Interviewer: What is the target?

Designer: Endonuclease V from Bacillota, a DNA repair enzyme, though this sequence may be only one domain. The binder is a nanobody addressing a largely helical patch and its neighbouring loops. All structures and binding effects here are computed, not measured.

Interviewer: The target sequence is: MKGITAACFDVYYHEDYAKSCCVVFKKEEGEGVLSDYSVIVREVEEYIPGQFYKRELPCILNVFNKVKEDVDLLITDSFVWLNNGKKGLGAHLYKALNYKIPVIGVAKTHFKDAENYEEVYRGESHSPLYVSSVGIDLKTASEFIKNLDGENRIPWVLKLVDKLSRQ

The starting nanobody is: QVQLQESGGGLVQPGGSLRLSCAASGLTSDDDPMSWYRQAPGKERELVATTDSSGIFTQYADSVKGRFTISRDNAKNTVSLQMNSLKPEDTAVYYCNLKDAESDEQVDYWGQGTQVTVSS

Co-folded model of the target and the binder:
Amino acid sequence: MKGITAACFDVYYHEDYAKSCCVVFKKEEGEGVLSDYSVIVREVEEYIPGQFYKRELPCILNVFNKVKEDVDLLITDSFVWLNNGKKGLGAHLYKALNYKIPVIGVAKTHFKDAENYEEVYRGESHSPLYVSSVGIDLKTASEFIKNLDGENRIPWVLKLVDKLSRQ
Amino acid sequence: QVQLQESGGGLVQPGGSLRLSCAASGLTSDDDPMSWYRQAPGKERELVATTDSSGIFTQYADSVKGRFTISRDNAKNTVSLQMNSLKPEDTAVYYCNLKDAESDEQVDYWGQGTQVTVSS
């Protein structure tokens, strides 16, 4: 998957707003950040257990709407699939963008109601990343995440977008 | 069953404006994205604009960026296309589209189309 332009997202929730961030990077021999984007979302949906995508999806859509690059791949801090074939955040994002851009979900913590994911180990960590996908083969998605730059469990671009959302 | 009905086409001079509307009925989901396509005589149908169910995300063909605006009114189940600064190249039949990517059949739904003609 060299030459891929990817966008990764993270959202941080404050008391009265959310900060939604996107880092656009290109995967060639190494990785280089092309751009980053941030938006403040003030009318954040209430959290609904079992429907947390209703809170986060609008935040991701708001920041992605600012992205000017032609993006080939999206990465979210989430599961794409939930139990019984239900859509997770990643599958909802894929649908919202009219099924045009593959989505990889990279969750850092196990979730008992998630399914159709692979465990990906990076660095010397004994804890995996939980990788899921839609619009791209799961083995291909897992290999892409495994080969992202960084010596630790979490790829550096995912650390970057998390850091930006918290600032 | 899903039905899409376009309206708002017509004849307009270069530089003019039109607003297209698409009424949707028979929807089984409240989260479907909707799109406008167009087809000029002898050409393939091309995407013009798309928006997600919330109306937050929008995407446009390069040829219409800055001139066209897609919007939707979920209370009325309509999606609209405001077309400003129209050019002769915009002459086409405009179609409303909804993809059914979740069923086993995976078929698209299309309206019958509305003609837009930009001529002096």

With each chain numbered sequentially, how do they meet?

Designer: The binder's CDR2 lies against the target's Pro58, Leu61, Asn62, Phe64, Asn65, Ala96 and Leu97. CDR1 and CDR3 gather around the target's Lys95, Asn98 and Tyr99. Each step is compared with the parent sequence, the best design so far.

Interviewer: What does Ala101Asp in CDR3 do?

Designer: It is predicted to improve binding, and is kept. Alanine only rests against the target's Tyr99. Aspartate adds a hydrogen bond to it and takes over the salt bridges to the target's Lys87 and Lys95 from the binder's Glu102. An acid seems better placed here, and the binder's Pro33 and Gln106 now reach Tyr99 too.

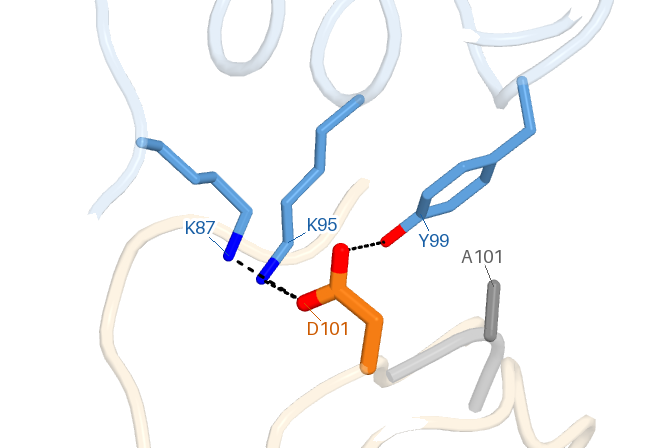
Ala101Asp beside the target's Lys87, Lys95 and Tyr99, with the old side chain gray, the new one orange and target residues blue. Only one of the repeated predictions is pictured each time, with dashes for its possible hydrogen bonds; only those that persist from model to model count as bonds in the text.

Interviewer: And Phe57Trp in CDR2?

Designer: It underperforms in silico. Phenylalanine touches the target's Leu61, Phe64 and Leu97. Tryptophan loses Leu61, so the larger ring may sit less snugly in this parent sequence.

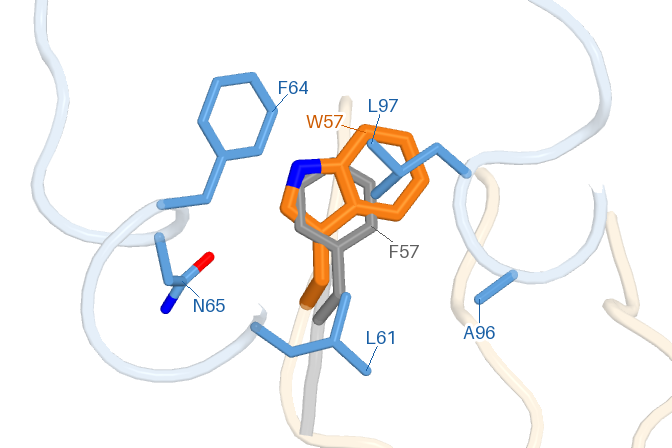
Phe57Trp with the target's Leu61, Phe64 and Leu97.

Interviewer: What about Phe57Arg?

Designer: That is a far poorer predicted binder, with no reliable placement on the target. A charged side chain probably cannot replace a ring among those hydrophobic residues.

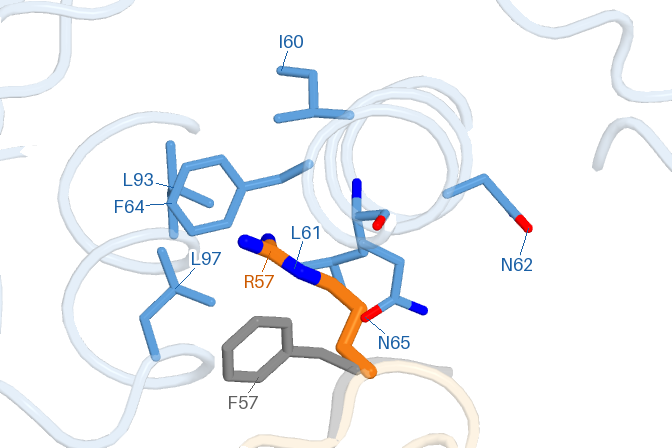
Phe57Arg laid onto the parent's pose, near the target's Leu61, Phe64 and Leu97.

Interviewer: How does Ile56Pro fare?

Designer: It comes out far behind in the prediction, and its position is uncertain. Isoleucine in CDR2 covers the target's Pro58, Leu61 and Asn62, while its backbone hydrogen-bonds to Asn65. Proline lacks an amide hydrogen and constrains the backbone, which could disrupt that arrangement.

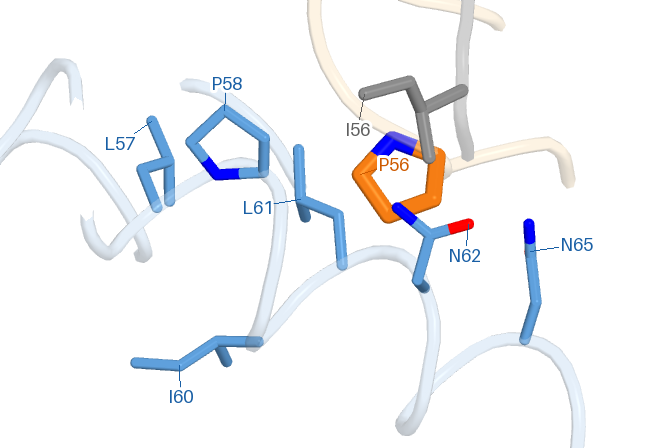
Ile56Pro laid onto the parent's pose, near the target's Pro58, Leu61, Asn62 and Asn65.

Interviewer: Suppose Ser54Arg, Phe57Trp and Gln106Leu come together.

Designer: The trio outperforms in silico and becomes the parent sequence. In CDR2, Ser54 only grazes the target's Leu61, whereas arginine forms a salt bridge with Glu45 and leans on Pro58. Tryptophan this time retains the target's Leu61, Phe64 and Leu97 and adds Asn65. In CDR3, leucine meets the target's Tyr99 as glutamine does, while the binder's Pro33 loses that contact. The new charge pair plausibly helps, but no single change can take the credit.

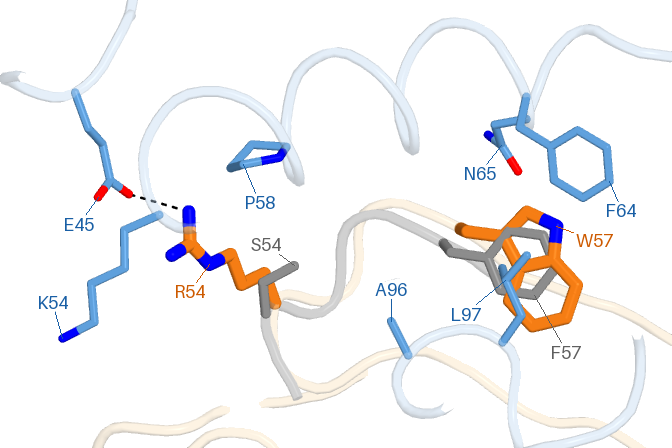
Phe57Trp and Ser54Arg with the target's Glu45, Pro58, Phe64 and Leu97.

Interviewer: What follows from Ser53Tyr in CDR2?

Designer: A better predicted binder, which is carried forward. Serine has no lasting contact, but tyrosine reaches the target's Leu57. Covering that hydrophobic side chain apparently outweighs the binder's Arg54 slipping off the target's Pro58.

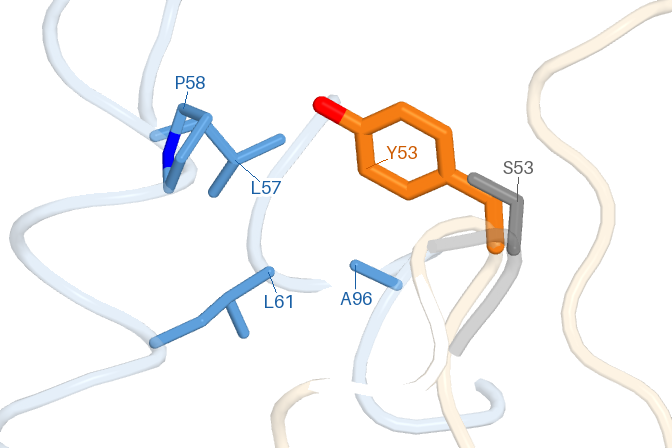
Ser53Tyr near the target's Leu57, Pro58 and Leu61.

Interviewer: Next, Pro33Leu, Asp52Trp and Thr58Ser?

Designer: Together they are predicted to impair binding severely, leaving no trustworthy complex. In the parent sequence, Pro33 sits against the target's Lys95 and Asn98, Asp52 against Leu61 and Ala96, and Thr58's backbone bonds to Asn65. The two larger residues may crowd the interface, though their effects cannot be separated.

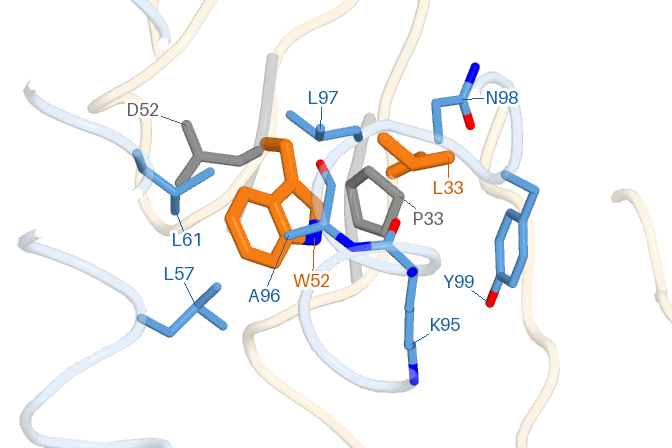
Asp52Trp and Pro33Leu laid onto the parent's pose, near the target's Leu61, Lys95, Ala96 and Asn98.

Interviewer: Does Ser29Arg in CDR1 matter?

Designer: It comes out about level in the prediction, so the parent sequence stays. Serine just brushes the target's Lys95. Arginine puts a like charge nearby, apparently tolerable at the interface's edge.

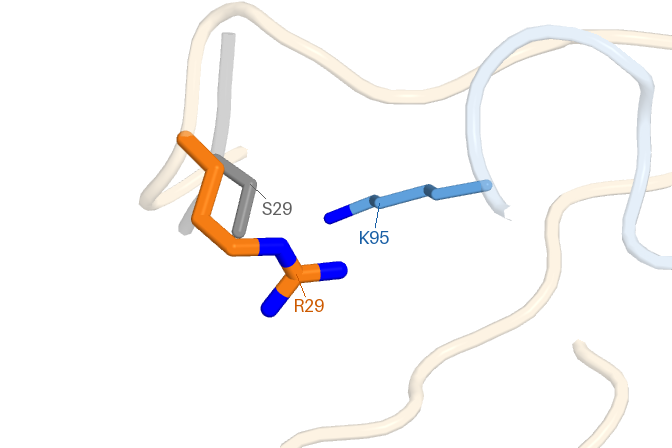
Ser29Arg near the target's Lys95.

Interviewer: And Tyr53Arg?

Designer: It underperforms badly in silico. Arginine gives up the contact with the target's Leu57 and finds no steady replacement, although the binder's Ser29 gains a hydrogen bond to Lys95. As with serine, leaving Leu57 uncovered seems costly.

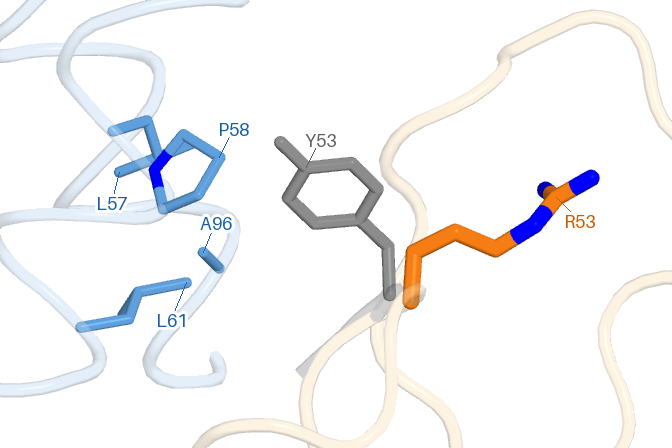
Tyr53Arg near the target's Leu57, Pro58 and Leu61.

Interviewer: What happens with Asp31Gln, Lys99Tyr and Asp101Phe?

Designer: The design falls far behind in the prediction, and it docks differently. The aspartates' bridges to the target's Lys87 and Lys95 go, as does Lys99's contact with the target's Tyr99. Instead, glutamine meets the target's Gly150, Glu151 and Lys159, tyrosine meets Arg166, and phenylalanine meets Lys159, Asp162 and Lys163. Removing two acids may release the original site, and the new contacts do not compensate.

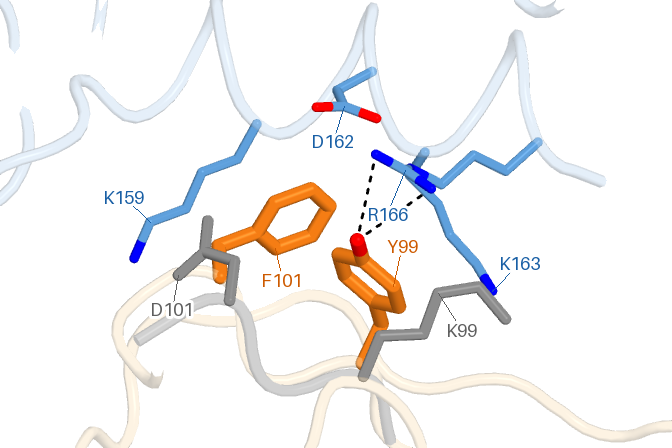
Asp101Phe and Lys99Tyr with the old binder laid onto the new pose, by the target's Lys159, Asp162, Lys163 and Arg166.

Interviewer: Take Asp32Ile, Pro33Trp and Ser35Thr, all in CDR1.

Designer: They make a much poorer predicted binder, without a dependable pose. Asp32 normally pairs with the target's Lys95, Pro33 fits against Lys95 and Asn98, and Ser35 hydrogen-bonds to Asn98. Lost charge, added bulk or both could be responsible.

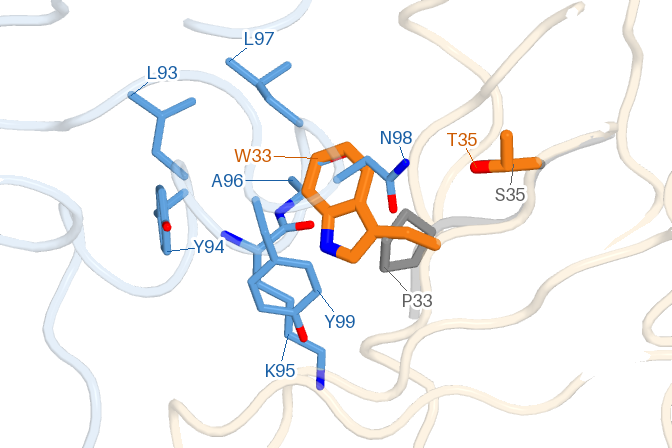
Pro33Trp and Ser35Thr laid onto the parent's pose, near the target's Lys95, Asn98 and Tyr99.

Interviewer: How about Ile56Phe?

Designer: It is predicted to impair binding. Phenylalanine keeps isoleucine's partners and backbone hydrogen bond, and the binder's Tyr53 even gains the target's Ala96. The contacts do not explain the decline.

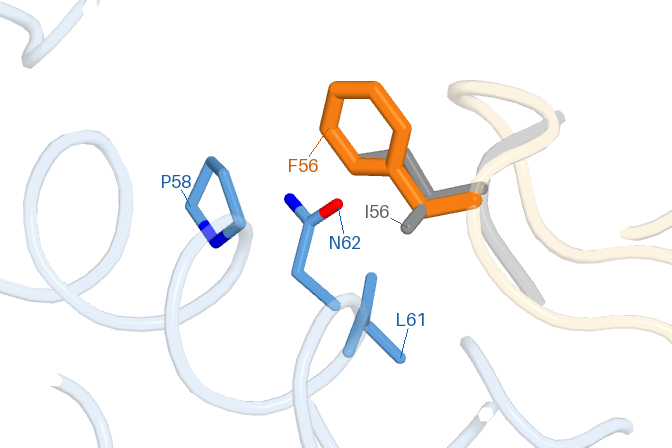
Ile56Phe with the target's Pro58, Leu61 and Asn62.

Interviewer: And Ser29Asp, Asp31Leu and Asp101Arg?

Designer: That combination underperforms in silico by a wide margin. Asp29 gains a salt bridge to the target's Lys95, but Leu31 abandons that lysine for the target's own Tyr53. Arg101 keeps only its packing on the target's Tyr99, losing the hydrogen bond and both salt bridges. One new acid seemingly cannot offset two lost ones and a positive charge near lysines.

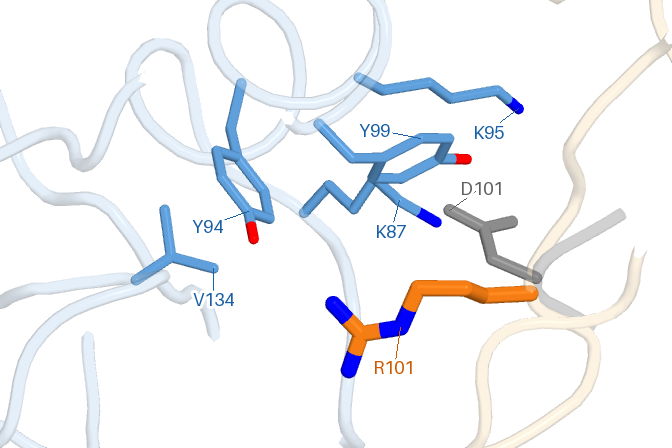
Asp101Arg near the target's Lys87, Lys95 and Tyr99.

Interviewer: What does Ser35Leu give?

Designer: A poorer predicted binder. Leucine touches the target's Asn98 but cannot make serine's hydrogen bond, and the binder's Pro33 loses Asn98 as well. A small polar group seems to suit this amide better.

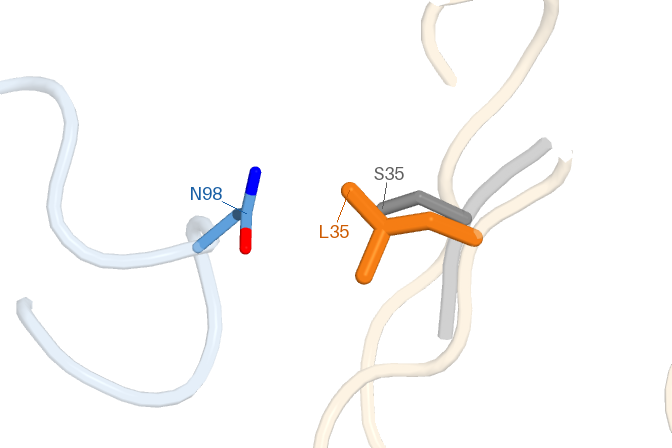
Ser35Leu beside the target's Asn98.

Interviewer: Consider Ser35Ala, Asp52Glu and Asp101Tyr.

Designer: They finish far behind in the prediction, with no convincing docking. Alanine removes the hydroxyl that bonds to the target's Asn98, glutamate lengthens the side chain against Leu61 and Ala96, and tyrosine removes the charge facing Lys87 and Lys95. Any of these could contribute.

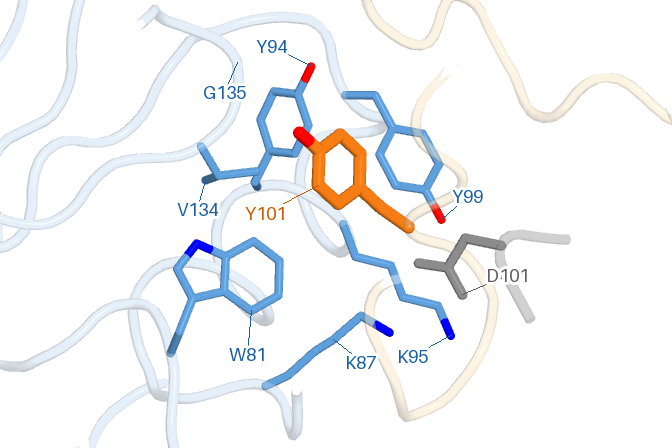
Asp101Tyr near the target's Lys87, Lys95 and Tyr99.

Interviewer: What about Lys99Ser in CDR3?

Designer: It is predicted to impair binding greatly. Serine still touches the target's Tyr99, but the binder's Asp101 loses its hydrogen bond to that ring's residue. New contacts from the binder's Pro33 to Tyr99 and Tyr53 to Ala96 do not make up for it. Lysine's long chain may help organise this corner.

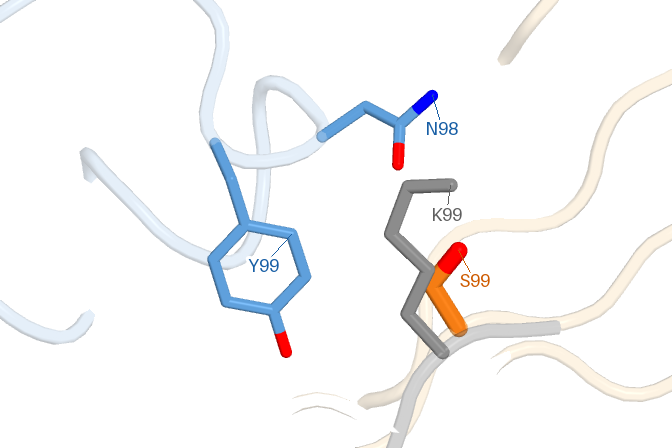
Lys99Ser near the target's Asn98 and Tyr99.

Interviewer: And Lys99Ile?

Designer: It underperforms in silico, though less than serine. Isoleucine also lies against the target's Tyr99, so the contacts leave the loss unexplained. It may supply some of lysine's bulk without its reach or charge.

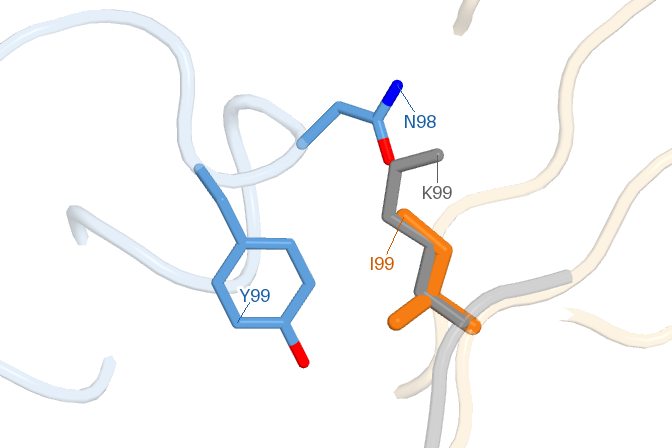
Lys99Ile near the target's Asn98 and Tyr99.

Interviewer: How does Arg54Lys compare?

Designer: It is an about equal predicted binder, so arginine stays. Lysine preserves the salt bridge to the target's Glu45 and adds contact with Pro58, suggesting that either positive side chain serves.

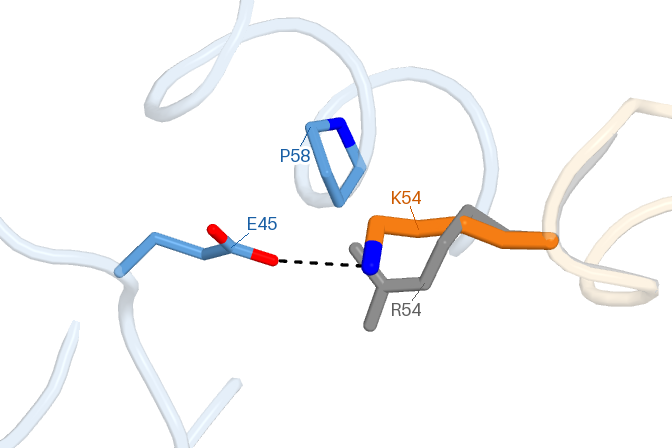
Arg54Lys with the target's Glu45 and Pro58.

Interviewer: Which design is best overall?

Designer: The one carrying Ser53Tyr, Ser54Arg, Phe57Trp, Ala101Asp and Gln106Leu. It far outperforms the start in silico, with a confidently modelled interface.

Its sequence is: QVQLQESGGGLVQPGGSLRLSCAASGLTSDDDPMSWYRQAPGKERELVATTDYRGIWTQYADSVKGRFTISRDNAKNTVSLQMNSLKPEDTAVYYCNLKDDESDELVDYWGQGTQVTVSS

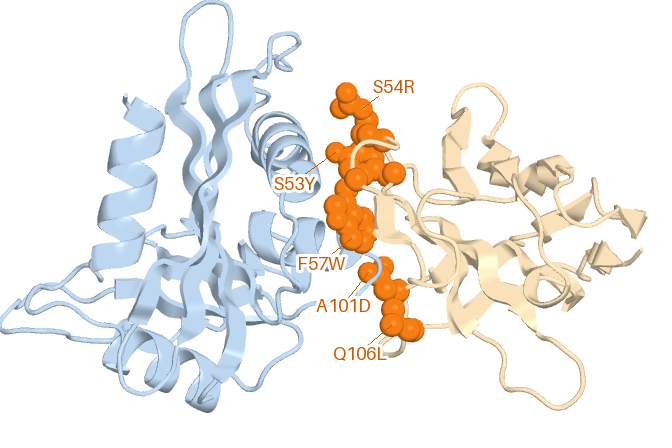
The final complex, target pale blue and binder pale orange, with side chains that differ from the start as orange spheres.

Interviewer: What does this target want from a binder?

Designer: The predictions favor acids facing the target's Lys87 and Lys95, most clearly the binder's Asp101, alongside Asp31 and Asp32. Around the target's Asn98 and Tyr99, they favor a small hydrogen-bonding Ser35 and a long Lys99.

In the binder's CDR2, they favor hydrophobic cover for the target's helix: Tyr53 on Leu57, Ile56 on Leu61, and an aromatic at binder position 57 against Phe64 and Leu97, with tryptophan helpful or tolerated only in combination. Arginine or lysine at binder position 54 pairs with the target's Glu45, and the backbone at 56 and 58 bonds to Asn65.

They disfavor arginine at binder positions 53 and 57, proline or phenylalanine at 56, leucine at 35 and shorter, uncharged residues at 99. Stripping the acids or enlarging Pro33 and Asp52 also looks risky, though that evidence comes only from combined changes.